# Fitting a nanobody to a WYL domain, side chain by side chain

Exposed aromatic rings offer a binder plenty of surface to bury, but covering them can also take water away from nearby charges and backbone groups, which then need new partners. That was the problem on this WYL domain-containing protein from Spirosoma, where a helix mixing phenylalanines with charged residues lay beside hydrophobic strands.

Target sequence: MMENSTLQKSLFFTIESAILDQRVIQINVQGAWRTLEPYQLGLSRQGSRKLTLYGYCRDRACVSRTNSRWQFFEIDQISRIELTTYSFLPHVSYSEQADLLHPVFFWVPTSVKACK

Starting nanobody: QVQLQESGGGLVQAGGSLRLSCAASGSDEEPDYMGWYRQAPGKEREFVAGISLDGGTRYADSVKGRFTISRDNDTVYLQMNSLKPEDTAVYYCAALFFRSSGKNGFAVYWGQGTQVTVSS

Predicted structure:
């Protein structure tokens, strides 16, 4: 009864919570830990339309090939997730990333509004 | 097989209100996520609002403060207040289910859409 859908459901809601709370997470992908600011959860626009996390990778290795810390992770490739105690504010470059996931289920707002 | 049925669309004058409904049927379980999307003529389908079973809600910036998403089991509602001509679109309901089998882990279903027309 408890199958891969239970793991993906757990990842989905943990990532949702982290996105809504703007909480830094750590994920294990192919045996390697990555530290991320999670920004969007949705379906990839291309390919098999996998559940996909879009985030800002704090690890130094993330810039080695693309000169970009913005990364996509298919959640079926994530074996573990850890919430951290650290929060983040939206990166200024985030507002330049349009139409990346379709549909998007949850996201961090693209702009910082003036305080009330 | 899961079926989604939208209702509540129609013609309304600017400043008016409409309430959309979407019922999911054909499954023994409630959807883990339900959301509203819209597509205006000549544009891509865009996100409007979403709600998860665990209580998370999100709104597109263009509707925040005017639209409210709510949920009752396998039915999702969109209360649309202070409607503008720019809100004219076909509104689609979407539902995400996490499967209990050892298959691909999830499925996403879409409704057929309901037309909302806001006249000035």

Nothing was measured experimentally, so all structures and binding effects here are computational predictions. Numbering is sequential along each chain, with no antibody scheme applied. Target residues are labeled as such, and all others belong to the nanobody. Each step was built on the running best and compared with it.

## Step 1: D32W and S52I

D32 in CDR1 formed a salt bridge with target K9, while S52 in CDR2 packed against target F13 and hydrogen bonded to target E16. With these substitutions, affinity was predicted to decrease, and the starting design remained the running best. No reliable binding arrangement emerged. Added bulk beside the helix may have been responsible, but there were no contacts to check this against.

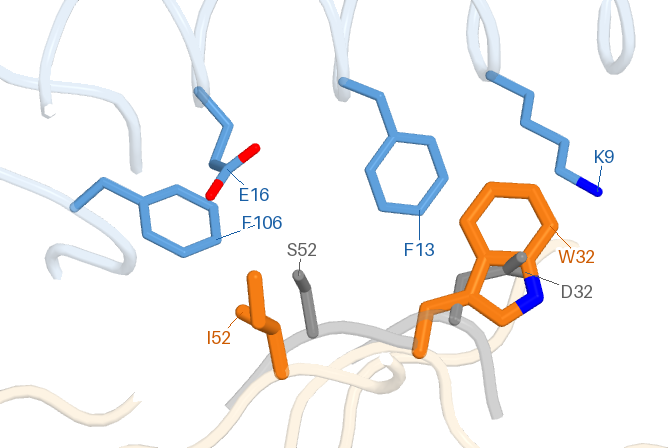
D32W and S52I near target K9, F13 and E16, with old side chains gray, new ones orange and target residues blue. These views use one predicted model apiece and draw its polar contacts as dashes; the text follows the consensus of the predictions, so the two can differ.

## Step 2: R99G and F106Y

In CDR3, R99 only grazed target S5, and F106 lay against target L43, K50 and L51. For predicted binding, the pair was highly beneficial, and it became the running best. G99 remained peripheral. Y106 exchanged target L43 for target Q8 and hydrogen bonded to the backbone of target L51, while R58 reached target P109. The new bond or the removal of a bulky, little-used arginine could have helped, but the two were not separated.

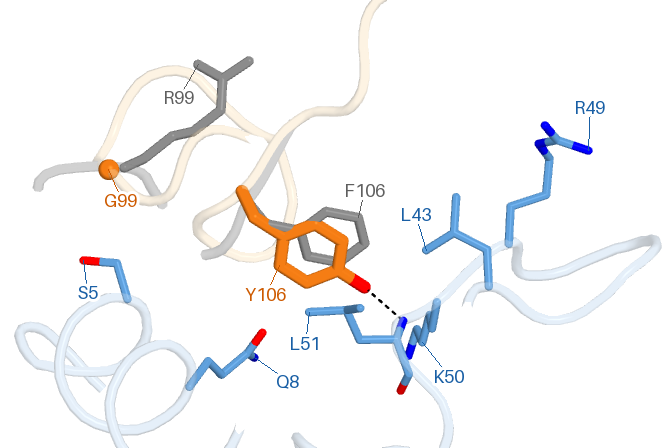
F106Y and R99G with target S5, Q8, L43, K50 and L51.

## Step 3: D32A and K103P

D32 now touched target F13 as well as pairing with target K9, and K103 in CDR3 had no lasting contact. In this binder, the substitutions boosted predicted binding, and both were carried forward. A32 packed against target F12 and F13, and the backbone of G56 gained a hydrogen bond to target E16. A methyl group plausibly suited those rings better than a carboxylate. P103 made no stable contact either, though it might have stiffened the loop.

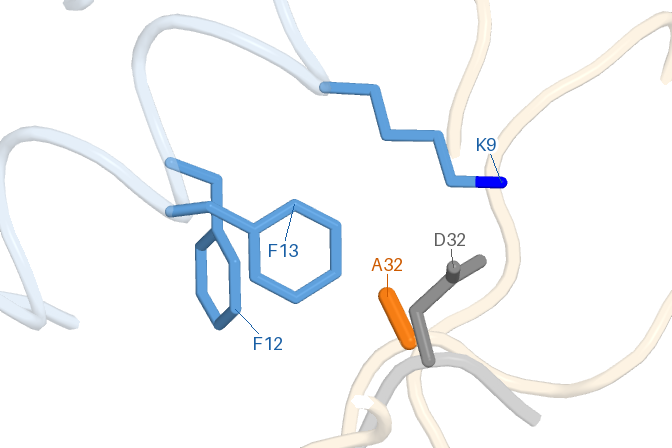
D32A beside target K9, F12 and F13.

## Step 4: F98W and Y106L

F98 in CDR3 nestled among target Q8, K9, F12 and L51, and Y106 contacted target Q8, K50 and L51. Modelled binding after these substitutions was greatly reduced, so both were dropped. The complex could not be placed with confidence. Enlarging one ring while removing its neighbor may have spoiled the fit around target L51.

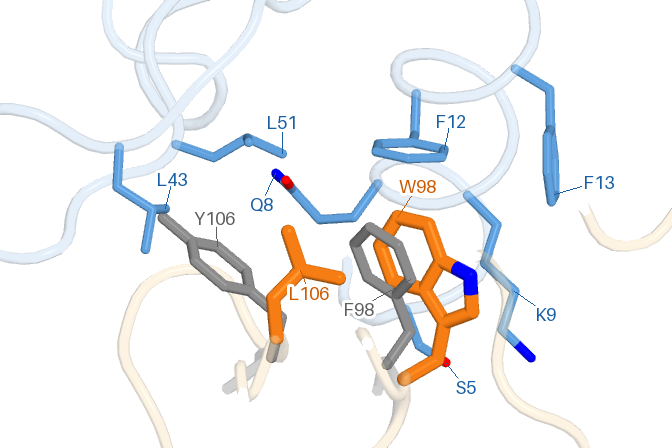
F98W and Y106L near target Q8, K9, F12, L43 and L51.

## Step 5: A32V and F98W

A32 rested on target F12 and F13, with F98 close by between the helix and target L51. Given these substitutions, affinity was expected to fall, and the running best stood. V32 added target K9 and W98 added target S5, but the G56 hydrogen bond disappeared, as did contacts from N104 and Y106 to target Q8. The larger side chains may have nudged the loops out of position, despite new contacts elsewhere.

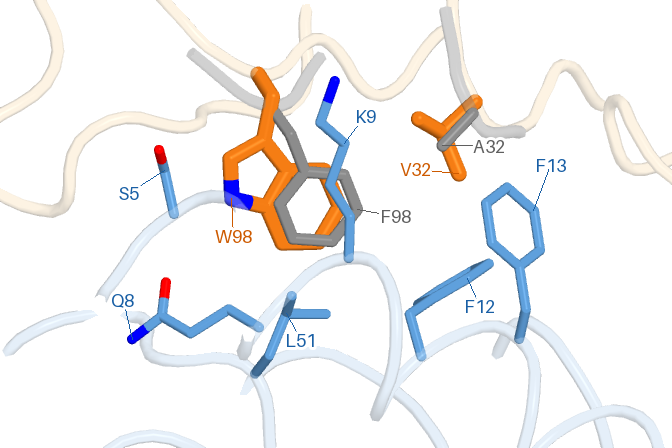
F98W and A32V with target S5, Q8, K9, F12 and F13.

## Step 6: Y33E and S52G

Y33 in CDR1 lay against target F12, F105 and F106, while S52 bonded to target E16 and touched target F106. For binding to the target, this pair was computed to be very harmful and was discarded. E33 lost target F12, G52 had no stable contact, and L53 and D54 came away from target F13. Placing a carboxylate among aromatic rings probably carried a high cost in lost hydration, though the missing serine could also have contributed.

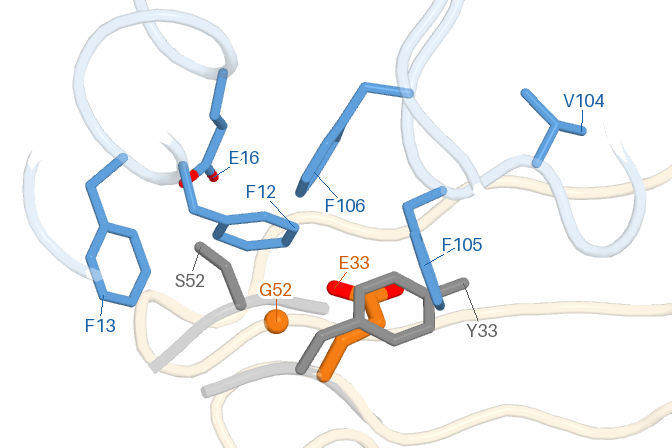
Y33E and S52G near target F12, E16, F105 and F106.

## Step 7: Y33F and R58K

Y33 faced the target's aromatic cluster. R58 in CDR2 stretched over target L20, F106, W107 and P109 and hydrogen bonded to the backbone of target W107. The substitutions reduced predicted binding and were not kept. F33 preserved the tyrosine's contacts. K58 kept the backbone bond but lost target L20 and P109, and the G56 bond vanished. Lysine seemed the likelier cause, since it retains the charge without arginine's broad, flat guanidinium group.

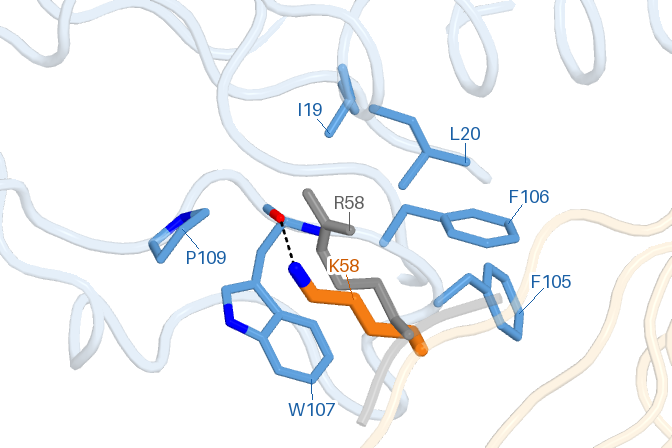
R58K with target L20, F106, W107 and P109.

## Step 8: R58K and G105D

R58 covered the patch around target W107, whereas G105 in CDR3 just brushed target S5 and Q8. Binding after this pair was reduced in the model, leaving the running best unchanged. K58 contacted only target W107, D105 found no steady partner, and the G56 bond was lost again. This fitted a need for arginine's wider coverage, although replacing glycine might also have strained CDR3.

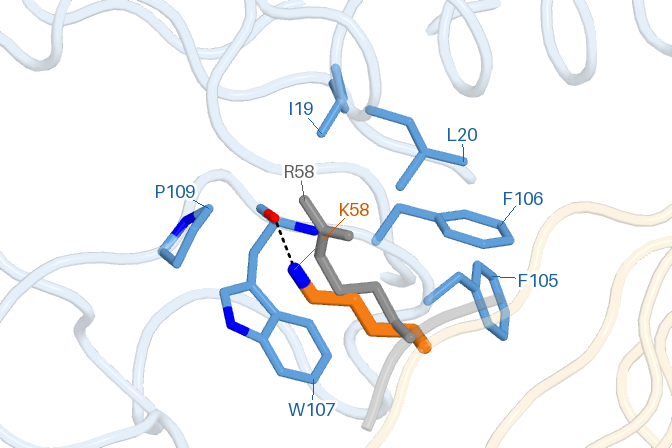
R58K beside target I19, L20, F106 and W107.

## Step 9: D54E and L96Y

D54 in CDR2 touched target F13 but sat near the like charge of target E16. L96 in CDR3 contacted only target F12. With both replaced, affinity was predicted to stay about level, so neither substitution was adopted. E54 still touched target F13, and Y96 extended to target L43, L51 and F105. However, A32 and Y33 lost some helix packing, and framework Y37 lost its hydrogen bond to the backbone of target V104. Gains and losses may have canceled.

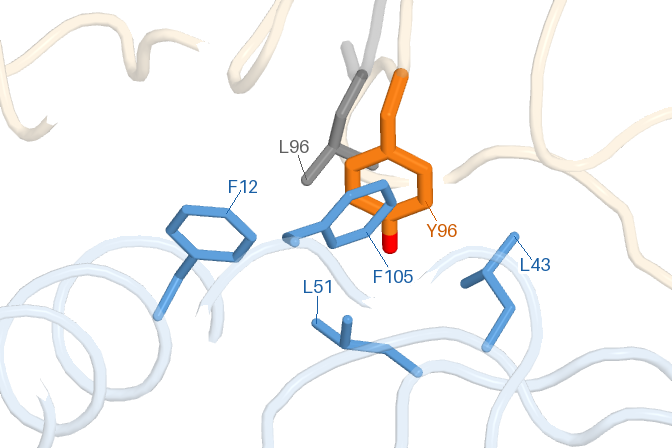
L96Y among target F12, L43, L51 and F105.

## Step 10: Y59V and N104Y

Y59 in CDR2 skimmed target W107, and N104 in CDR3 bonded to target Q8 through its own backbone. For predicted binding, the pair was essentially inconsequential and was set aside. V59 stayed marginal. Y104 retained the bond and added packing against target S48 and K50, while R58 lost target P109. Extra contact with a polar loop apparently offered little net benefit.

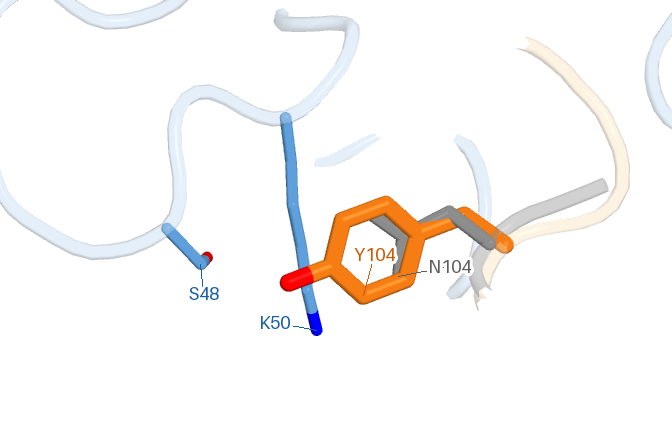
N104Y next to target S48 and K50.

## Step 11: R58Y and Y59M

R58 both packed against target W107 and bonded to its backbone, while Y59 hardly reached it. In this binder, the substitutions weakened modelled binding and were rejected. Y58 contacted target L20 and F106 and hydrogen bonded to target E16, but it abandoned target W107 and P109, and G56 lost its own bond to target E16. M59 remained peripheral, and D61 ended up near the like charge of target E96. The tyrosine's new bond probably could not replace arginine's hold on the strand.

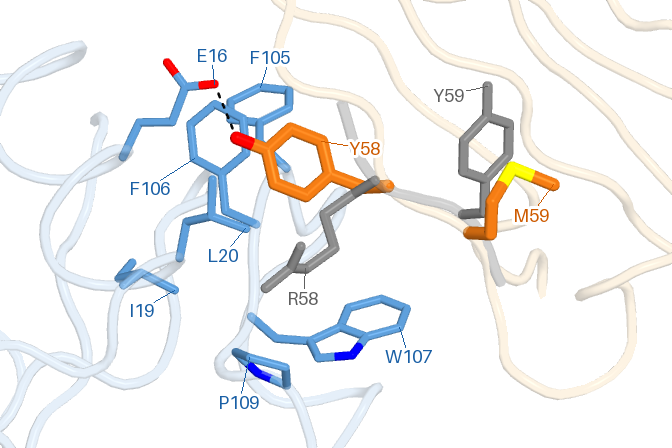
R58Y and Y59M with target E16, L20, F106 and W107.

## Step 12: G99K and Y106F

G99 lay just within reach of target S5, and Y106 held its hydrogen bond to the backbone of target L51. Predicted binding after these substitutions was roughly unchanged, and the running best was retained. K99 made little contact. F106 gave up the bond and target Q8 but recovered target L43. Thus neither the hydroxyl nor a tiny residue at 99 appeared essential, and the contacts left the large gain in step 2 unexplained.

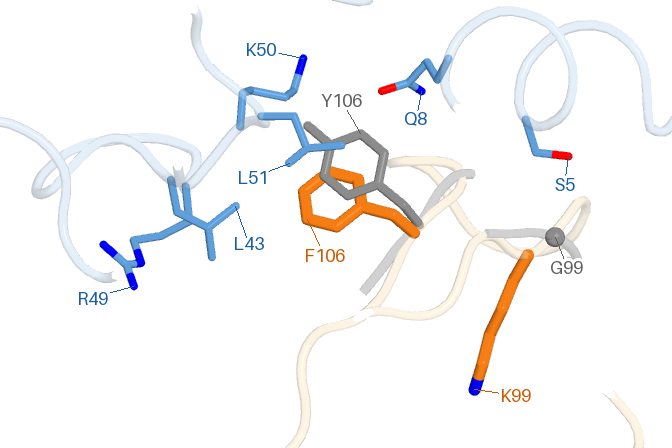
Y106F and G99K near target S5, Q8, L43 and L51.

## Step 13: Y33W and L96F

Y33 touched target F12, F105 and F106, while L96 reached only target F12. With these substitutions, affinity was expected to increase, and the design became the running best. W33 kept target F105 and F106, and F96 spanned target F12, L43, L51 and F105. Y37 gained target H102, and N104 traded target Q8 for bonds to the backbone of target S48 and R49.

Phenylalanine plausibly filled a hydrophobic hollow that leucine had only partly occupied. Y96 had reached the same residues without a net gain, so avoiding a buried hydroxyl, or having W33 alongside, may have mattered.

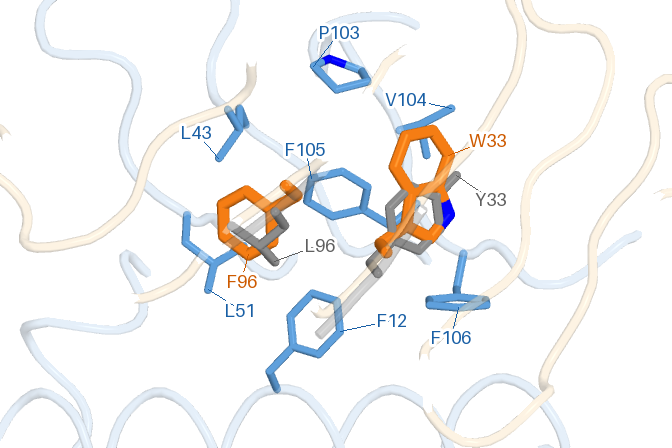
Y33W and L96F with target F12, L43, L51, F105 and F106.

## Step 14: L53F and F98W

L53 in CDR2 leaned on target F13, and F98 contacted target Q8, K9, F12 and L51. For binding, the pair was predicted to be harmful, and it went no further. Both replacements kept their partners, but Y106 lost target Q8 and L43, and the G56 bond broke. As in step 5, tryptophan may have crowded its neighbors, although it was never tested alone.

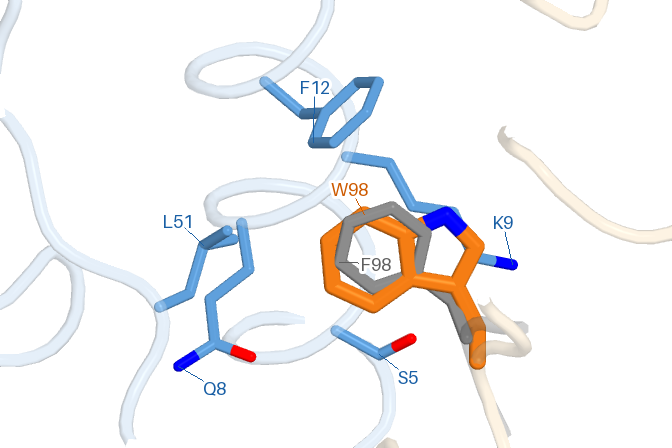
F98W among target Q8, K9, F12 and L51.

## Step 15: A32P and R58L

A32 now touched only target F12. R58 packed against target F106 and W107 and bonded to the latter's backbone. The substitutions lowered computed binding and were left behind. P32 added target F13 and L58 added target L20, but leucine could not form the backbone bond. D54, G56 and F98 also lost contacts. Hydrophobic packing alone seemed insufficient at 58, though proline could also have distorted CDR1.

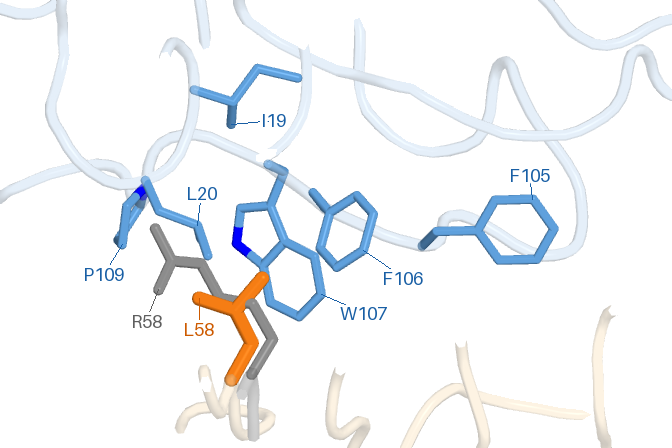
R58L against target L20, F106 and W107.

## Step 16: W33Y and R58K

W33 rested on target F105 and F106, and R58 bridged target F106 and W107. Binding after this pair was predicted to be weaker, so the running best held. Y33 kept the same partners, whereas K58 lost target F106. Hydrogen bonds from Y37 and G56 also disappeared. Lysine had now accompanied a decline alongside different substitutions, strengthening the case for arginine.

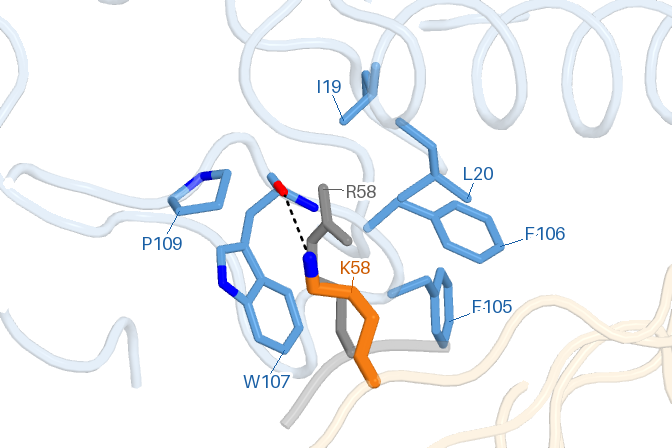
R58K near target F105, F106 and W107.

## Step 17: W33Y and V108L

W33 covered target F105 and F106, and V108 in CDR3 touched target L43 and P103. With these substitutions, affinity was expected to stay about the same, and neither was kept. Y33 preserved the aromatic contacts and L108 added target F105, while Y37 lost its backbone bond and R58 lost target F106. Unless leucine masked a loss, tyrosine served about as well as tryptophan, which pointed toward R58K as the problem in step 16.

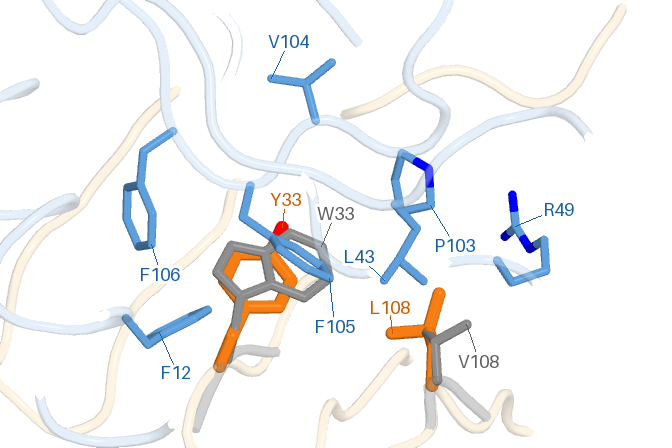
W33Y and V108L with target L43, P103, F105 and F106.

## Step 18: L53I and F98H

L53 packed against target F13, while F98 sat between the helix and target L51. For modelled binding, this pair was severely harmful and was dropped. The nanobody shifted on the target. H98 touched target F12 and F13 and hydrogen bonded to target E16, S52 lost its bond to that glutamate, and I53 had no lasting contact. The smaller, polar histidine may have failed to anchor CDR3, with branched isoleucine possibly disturbing CDR2 as well.

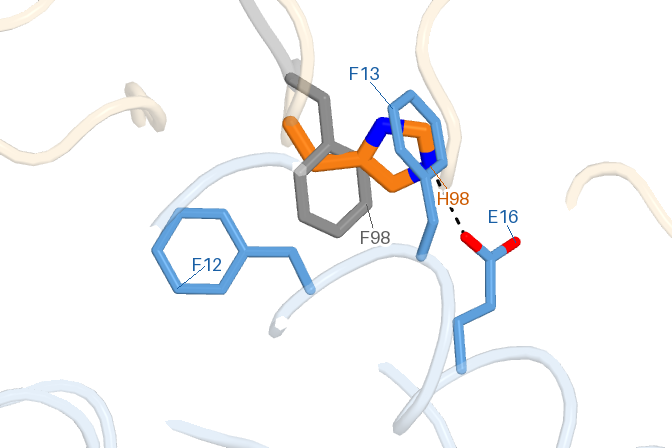
F98H with target F12, F13 and E16, with the old binder laid onto the new pose.

## Step 19: S52G and Y59F

S52 hydrogen bonded to target E16 and packed against target F106, while Y59 made only glancing contact with target W107. In this binder, the substitutions did not appreciably alter predicted binding and were not adopted. G52 scarcely touched the serine's partners, and F59 stayed marginal. D54, G56 and N104 lost contacts, but W33 gained target P103 and a bond to the backbone of target F105, perhaps compensating. This tolerance made Y33E the likelier cause of the large decline in step 6.

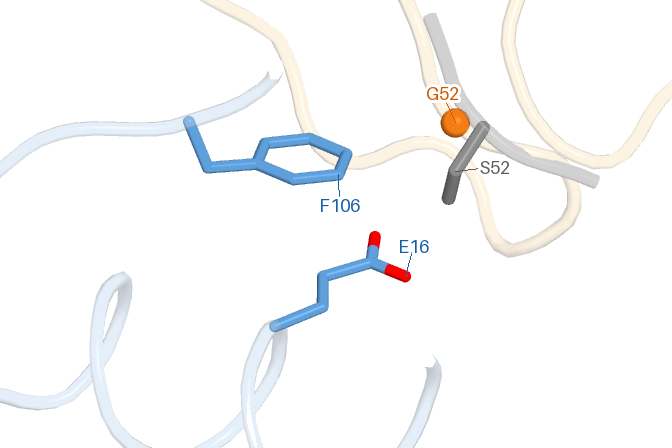
S52G beside target E16 and F106.

## The resulting design

The overall best came from step 13 and carried D32A, Y33W, L96F, R99G, K103P and F106Y. It was predicted to bind far better than the starting nanobody, with a confidently modelled interface.

Final nanobody: QVQLQESGGGLVQAGGSLRLSCAASGSDEEPAWMGWYRQAPGKEREFVAGISLDGGTRYADSVKGRFTISRDNDTVYLQMNSLKPEDTAVYYCAAFFFGSSGPNGYAVYWGQGTQVTVSS

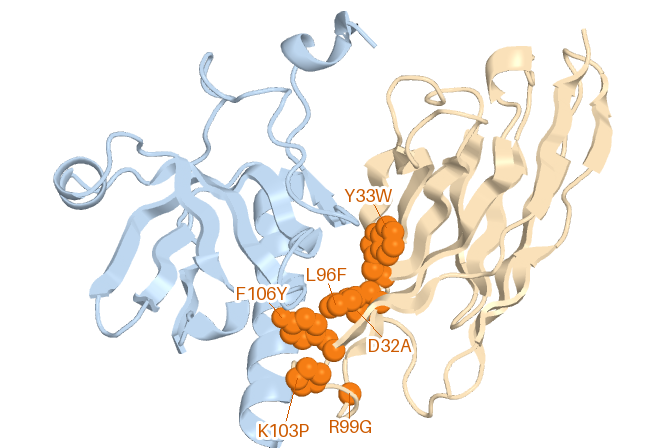
The whole final complex, with the target pale blue, the binder pale orange and side chains that differ from the start as orange spheres.

## What this target wants from a binder

The predictions favored an aromatic core over target F12, L43, L51, F105 and F106. That meant phenylalanine at nanobody positions 96 and 98, tryptophan or tyrosine at 33, and tyrosine or phenylalanine at 106. Framework Y37, F47 and W110 extended the interface along target H102, P103, V104 and W107, although they were never varied.

Around that core, the models favored arginine at 58, combining packing with a bond to the backbone of target W107, and a small alanine at 32. Leucine at 53 covered target F13, while E29 supplied a salt bridge to target K9. Positions 59, 99 and 104 appeared more permissive.

The predictions argued against an acid at 33, tryptophan or histidine at 98, leucine at 106, extra bulk at 32, and lysine, leucine or tyrosine at 58. Because substitutions came in pairs, these preferences remained inferences, best supported where a pattern recurred, as at 58 and 98.